The target was a small CPxCG-related zinc finger protein from Halobacteria.

Target sequence: MGKDKEPNEGTLPCMVCGTFQSYLNTAHMGTHDPEQPQSVPEYRDWVAEHSKLERTNPAIDSNQLLKPQLWRENEHLFEGWRSWR

Starting binder: SLPKKDAVKAIADVAVKTAEKVIEETGPGSPEKVADAVIKAAKKKFPEVSKDKKVKRFVKLIENMAEEHKKSGMPEQFVKDLKNVGNNWVEKLS

Modelled complex:
Amino acid sequence: MGKDKEPNEGTLPCMVCGTFQSYLNTAHMGTHDPEQPQSVPEYRDWVAEHSKLERTNPAIDSNQLLKPQLWRENEHLFEGWRSWR
Amino acid sequence: SLPKKDAVKAIADVAVKTAEKVIEETGPGSPEKVADAVIKAAKKKFPEVSKDKKVKRFVKLIENMAEEHKKSGMPEQFVKDLKNVGNNWVEKLS
């Protein structure tokens, strides 16, 4: 099929662009349109804004947001993210 | 000042050339030296080619990538990533 990789234990989504990555870092963010988040700090701010969680929430302010292993534990906090774009 | 595309390309080129040079000089073992040199080179180049806020934002992207490189320590990937974000921005600026 022509679809990108699905979520699994080895990947997590970038909630900005919808692609699945082995981890999220600023190099990935720099592949976005210039008006979109371009760095991990900007991504964290963007996620907090759209999820309506505090920027200091550990699910946002730690590596939990960037690594697939921890994504599974927290993905329920970001339900509906596919429509935030 | 150069047009945004040309300024971004000039900054990306100096960042890549600096990373390649320092990696060659130091070998695989000093991601901090590579990162600091790239940040310094990009920040020095920026005022030479632009005053544009989007170009400054590209410099910030380079700085953030370099800071992350200090932790990851993957020099070939860092060079590849610098080329990729530079090409992306040059393509997407209009």
């Amino acid at each position: 099929m022509g679809k990108d990789k699905e979520p699994n234990e080895g990947t997590l989504p970038c909630m900005v662009c919808g692609t699945f990555q082995s981890y999220l870092n600023t190099a990935h963010m720099g592949t976005h349109d210039p008006e979109q988040p371009q760095s991990v700090p900007e991504y964290r701010d963007w996620v907090a804004e759209h999820s309506k969680l505090e920027r200091t929430n550990p699910a946002i302010d730690s590596n939990q947001l960037l690594k697939p292993q921890l994504w599974r534990e927290n993905e329920h906090l970001f339900e509906g993210w596919r429509s935030w774009r | 000042s150069l047009p945004k595309k040309d300024a971004v390309k000039a900054i990306a080129d100096v960042a890549v050339k600096t990373a390649e040079k320092v990696i060659e000089e130091t070998g695989p073992g000093s991601p901090e030296k590579v990162a600091d040199a790239v940040i310094k080179a990009a920040k020095k180049k920026f005022p030479e080619v632009s005053k544009d806020k989007k170009v400054k934002r590209f410099v910030k992207l380079i700085e953030n990538m370099a800071e992350e490189h200090k932790k990851s320590g993957m020099p070939e990937q860092f060079v590849k990533d610098l080329k990729n974000v530079g090409n992306n921005w040059v393509e997407k600026l209009s």

All structures and effects on binding were computed rather than measured, with each outcome reflecting a prediction of how well the two proteins fit together.

The first variant carried K92F, in helix 4 of the binder. Lys92 had formed a salt bridge with target Asp33, hydrogen-bonded to the backbone of Thr31 and rested against Asp33 and Pro34. Once the change was made, the binder was predicted to grip the target far more loosely than the starting design, which remained the running best. No reliable complex emerged, probably because phenylalanine offers neither a positive charge nor a hydrogen-bond donor.

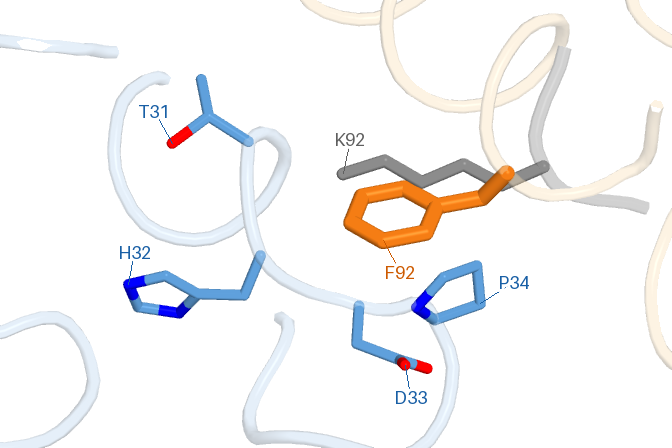
K92F is shown beside target Thr31, His32, Asp33 and Pro34, with the old side chain gray, the new one orange and target residues blue. Only one of the repeated predictions is pictured each time, with dashes for its possible hydrogen bonds; only those that persist from model to model count as bonds in the text.

V85Q, also in helix 4, replaced a valine that lay against target Gly30. The change seemed to hurt predicted binding badly, and the binder's placement became uncertain. Glycine has no side chain and lets a partner approach closely, so the longer, polar glutamine may have lacked room.

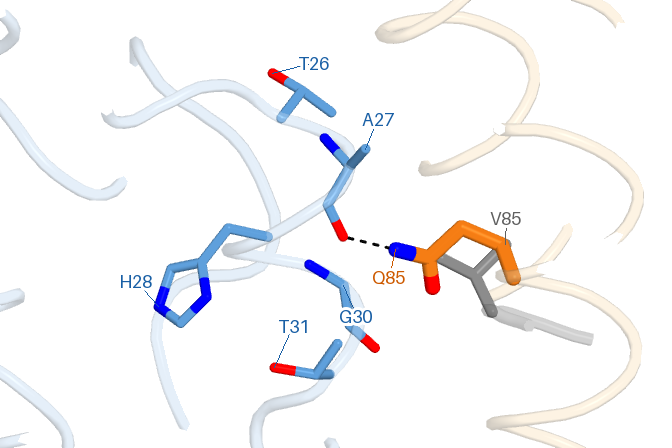
V85Q is shown with target Thr26, Ala27, His28, Gly30 and Thr31.

D81E lengthened a helix 4 aspartate that touched target Ala27. When it was introduced, predicted binding was essentially unchanged, and the change was not kept. Glutamate preserved both the charge and the Ala27 contact, which may explain the tolerance. A new hydrogen bond from binder Gln77 to target Tyr23 brought no evident benefit.

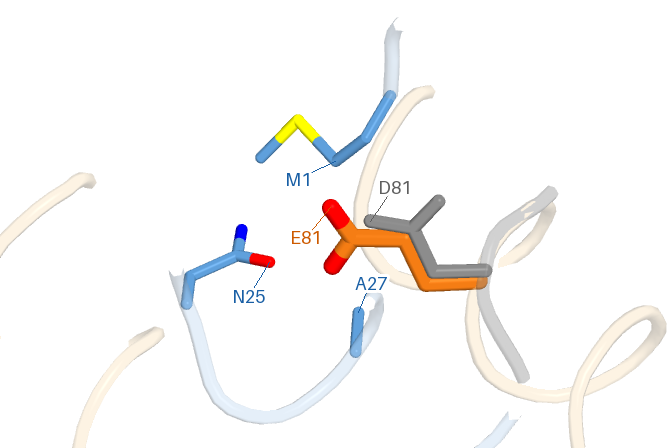
D81E is shown with target Met1, Asn25 and Ala27.

N64A trimmed an asparagine in the binder's helix 3 that met target Ser39. This amounted to a downgrade in computed binding. The alanine touched target Thr26 instead, apparently a poor exchange, although the contacts alone did not show why.

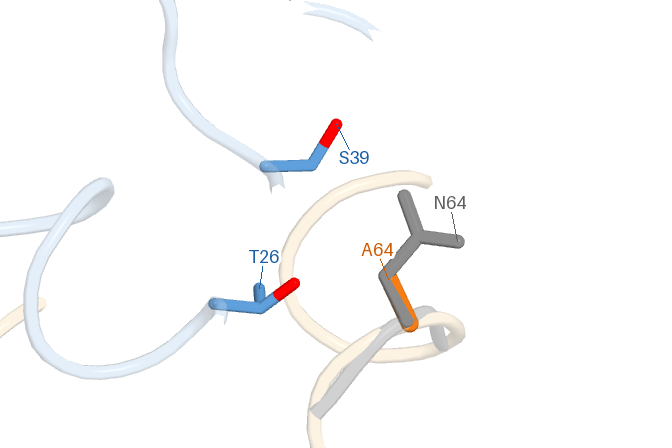
N64A is shown with target Thr26 and Ser39.

E20K reversed a charge in the binder's helix 1, where Glu20 had no lasting contact with the target. The variant was expected to hold on about as tightly as the running best and was set aside. Lysine found no steady partner either, suggesting that charge mattered little this far from the interface.

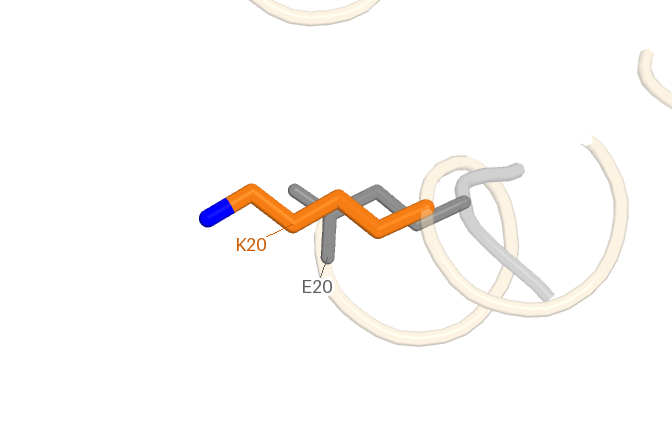
E20K is shown with no target residue near enough to draw.

R57K altered a helix 3 arginine that hydrogen-bonded to the target backbone at Pro34 and Gln36, leaned on Gln38 and formed a salt bridge with Glu42. The change appeared to harm modelled binding. Lysine retained the Pro34 bond and the Gln38 contact but lost the links to Gln36 and Glu42. Positive charge alone seemed insufficient, as arginine's longer, forked side chain can reach several partners at once.

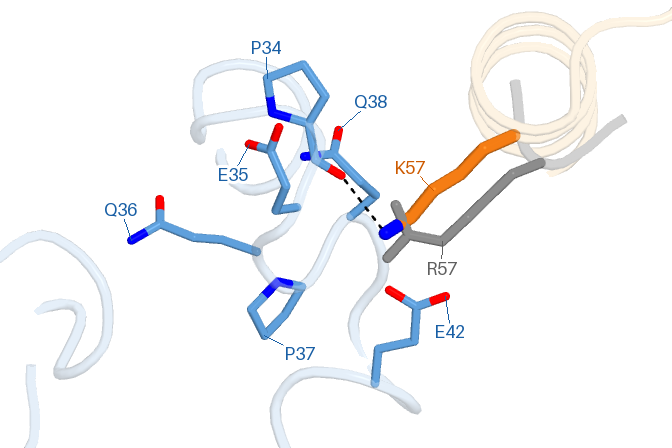
R57K is shown with target Pro34 through Gln38 and Glu42.

M74A shortened a methionine in a binder loop that made no consistent target contact. Introducing it left predicted binding much as it was, and the running best stood. Alanine likewise had no steady contact, so this side chain probably contributed little to the interface.

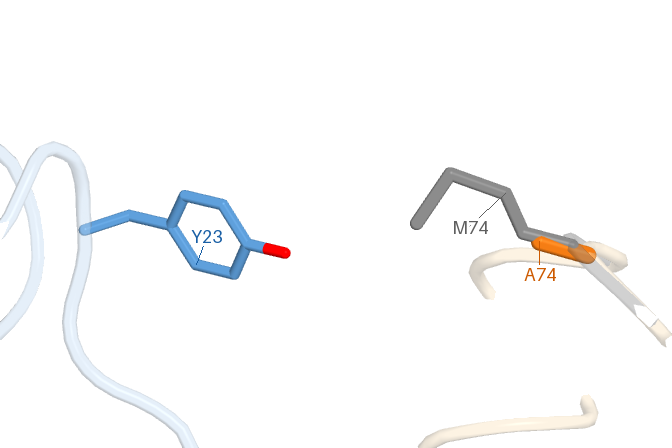
M74A is shown with target Tyr23.

R57F put an aromatic ring in place of the arginine that engaged target Pro34, Gln36, Gln38 and Glu42. It proved a severe downgrade to predicted binding, with no convincing bound arrangement. Phenylalanine can make none of arginine's side-chain hydrogen bonds or its salt bridge, which plausibly explains why it fared worse than lysine.

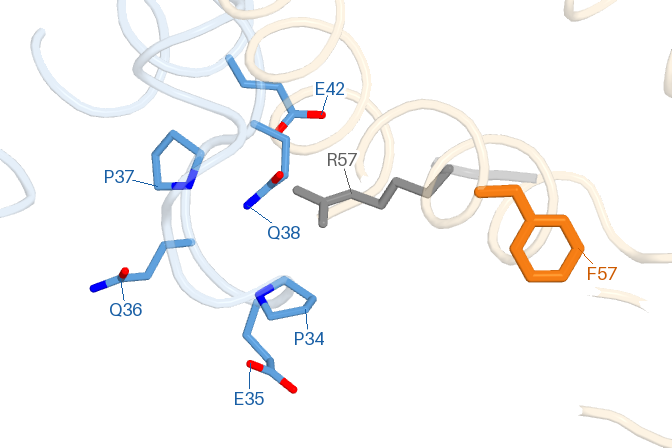
R57F, laid onto the earlier design's pose, is shown with target Pro34 through Gln38 and Glu42.

D81F replaced the binder aspartate beside target Ala27. With this change, the computed grip was far looser than that of the running best, and the complex was poorly defined. Since glutamate had been tolerated, the ring's bulk or the loss of an acidic, polar group was the likely cause.

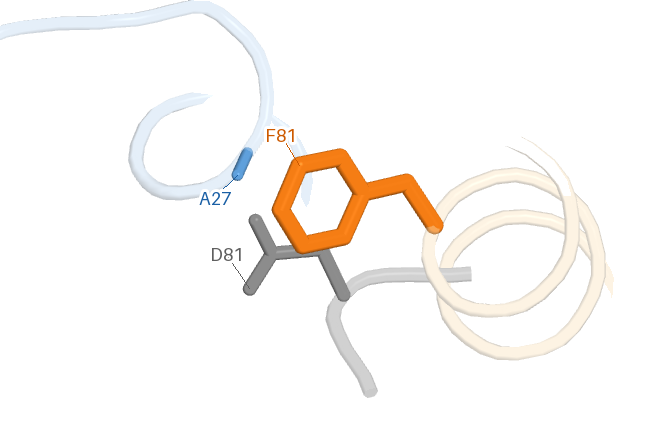
D81F is shown with target Ala27.

M65T changed a helix 3 methionine that nestled against target Thr26 and Ala27. In the prediction it seemed to hurt greatly, leaving no trustworthy contacts to inspect. Threonine is short, polar and branched next to the backbone, so it may have covered this patch poorly or unsettled the helix.

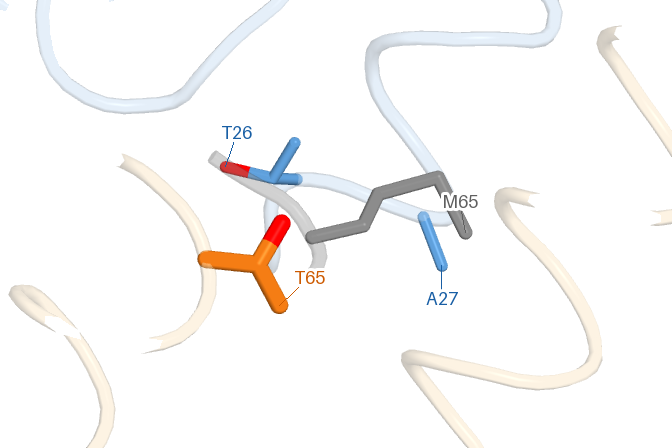
M65T is shown with target Thr26 and Ala27.

M65L exchanged the same methionine, against target Thr26 and Ala27, for leucine. When it was introduced, predicted binding improved, and the variant became the running best. Leu65 kept both contacts, while binder Leu93 gained one with target Pro34 and binder Asn64 lost its own with target Ser39. Leucine is hydrophobic, suits helices and is less flexible than methionine, so it may have filled the space more steadily. The result also suggested that losing Ser39 was not the whole explanation for N64A.

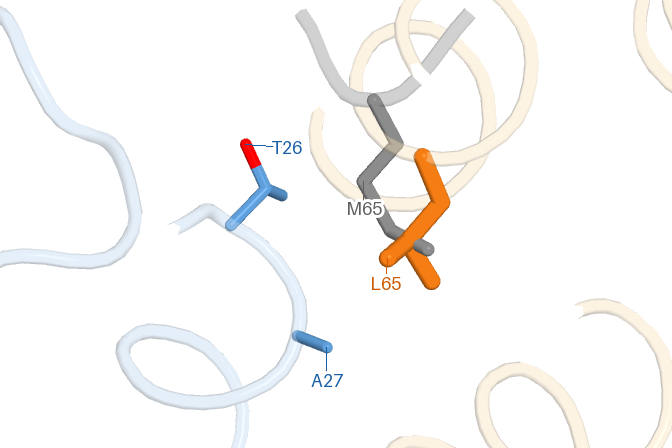
M65L is shown with target Thr26 and Ala27.

V85Y, made in the binder now carrying Leu65, enlarged the valine facing target Gly30. It was a major downgrade to modelled binding, and the binder could not be placed with confidence. As with glutamine, a larger side chain probably prevented a close approach to the target helix.

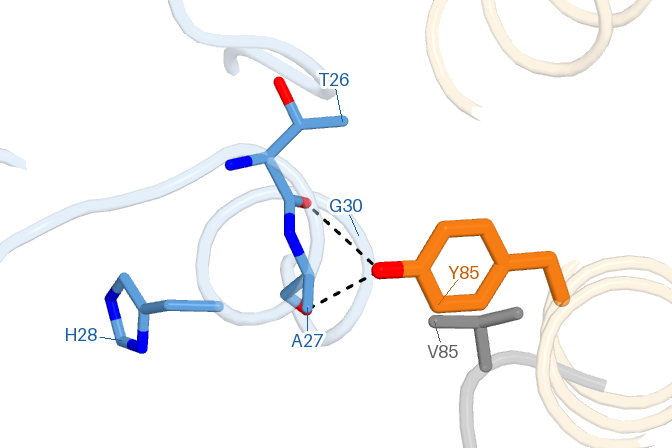
V85Y is shown with target Thr26, Ala27, His28 and Gly30.

L61Y replaced a helix 3 leucine that also sat against target Gly30. The resulting binder was predicted to hold the target far more weakly than the running best. No dependable binding mode appeared, perhaps because the rigid ring could not fit where leucine had.

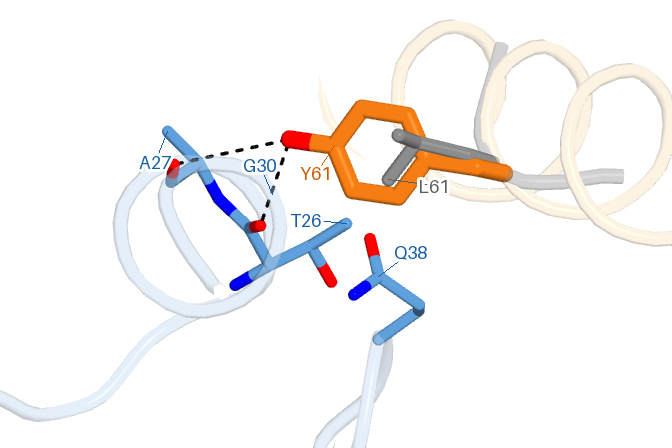
L61Y is shown with target Thr26, Ala27, Gly30 and Gln38.

W89Y altered a helix 4 tryptophan that lay against target Pro34 and Gln38 and hydrogen-bonded to the latter. The change seemed to do great harm to computed binding, and the bound structure became doubtful. Although tyrosine is also aromatic and can donate a hydrogen bond, it presumably could not reproduce the breadth and geometry of tryptophan's double ring.

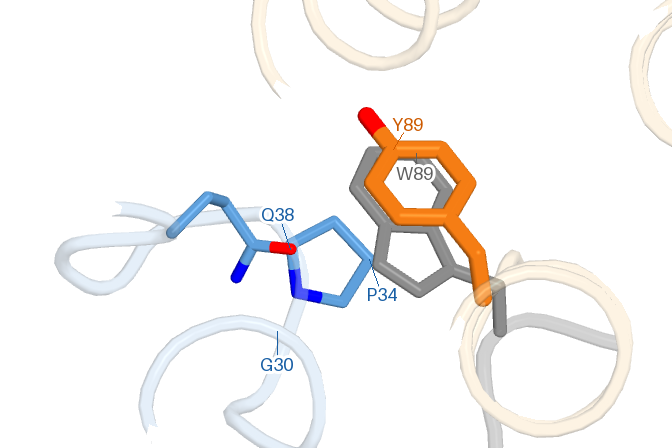
W89Y is shown with target Gly30, Pro34 and Gln38.

E68D shortened a helix 3 glutamate that touched target Thr26 and hydrogen-bonded to both its backbone and its side chain. When it was added to the running best, predicted binding strengthened, and the change was carried forward alongside M65L. Asp68 kept only the side-chain hydrogen bond, so the contacts did not explain the gain. One possibility is that a shorter side chain gives up less freedom of movement on binding.

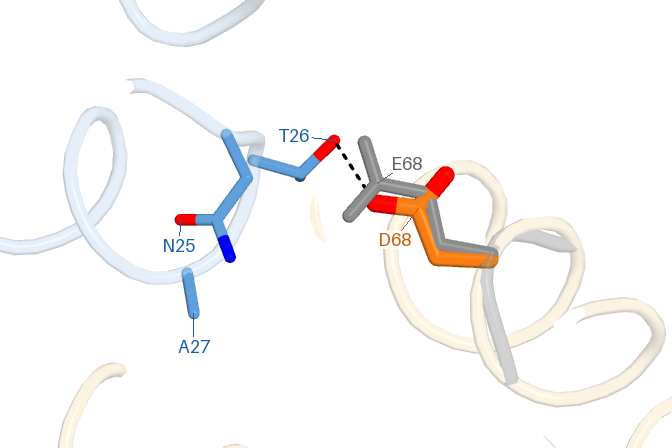
E68D is shown with target Asn25, Thr26 and Ala27.

L61F substituted phenylalanine for the binder leucine resting on target Gly30. This was a steep downgrade in predicted binding, with no credible complex, and leucine was retained. Because tyrosine had behaved similarly, the ring itself seemed a likelier obstacle than tyrosine's hydroxyl group.

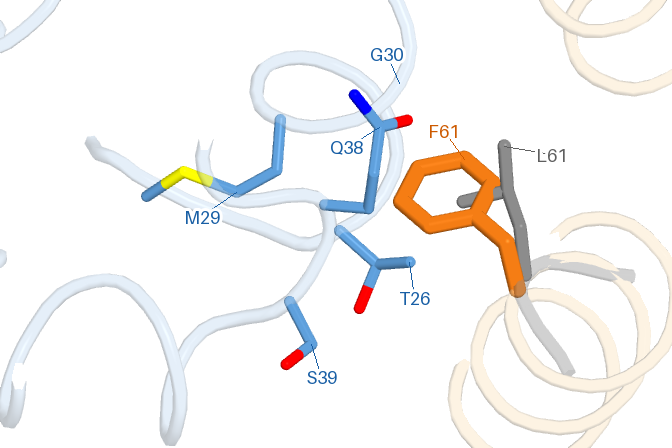
L61F, laid onto the earlier design's pose, is shown with target Thr26, Met29, Gly30, Gln38 and Ser39.

The best design overall combined M65L and E68D. Its interface was modelled with confidence, and its predicted binding was far better than that of the starting design.

Final binder: SLPKKDAVKAIADVAVKTAEKVIEETGPGSPEKVADAVIKAAKKKFPEVSKDKKVKRFVKLIENLAEDHKKSGMPEQFVKDLKNVGNNWVEKLS

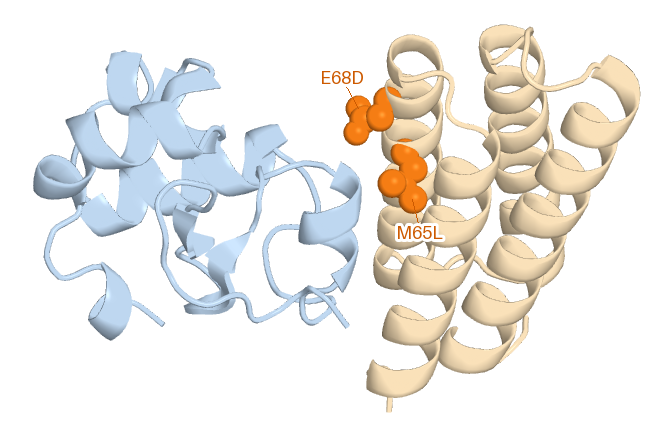
The whole final complex is shown with the target pale blue, the binder pale orange and the side chains changed by M65L and E68D as orange spheres.

For this target, the predictions favored an interface built on binder helices 3 and 4. Against the target helix, they preferred aliphatic side chains of moderate size: Leu61 and Val85 over target Gly30, and Leu65 over target Thr26 and Ala27. Nearby, a short acid at binder position 68 suited target Thr26, and either acid served at position 81.

Along the target loop, the predictions favored binder Arg57 for its backbone hydrogen bonds and its reach to target Glu42, Trp89 against target Pro34 and Gln38, and Lys92 paired with target Asp33. Binder Lys54 formed a salt bridge with target Glu35, and binder Asn88 bonded to the target backbone from Gly30 to His32, although neither was varied. The changes to avoid in the binder were aromatic rings at positions 57, 61, 81, 85 and 92, glutamine at 85, threonine at 65, alanine at 64, and even the seemingly conservative R57K and W89Y.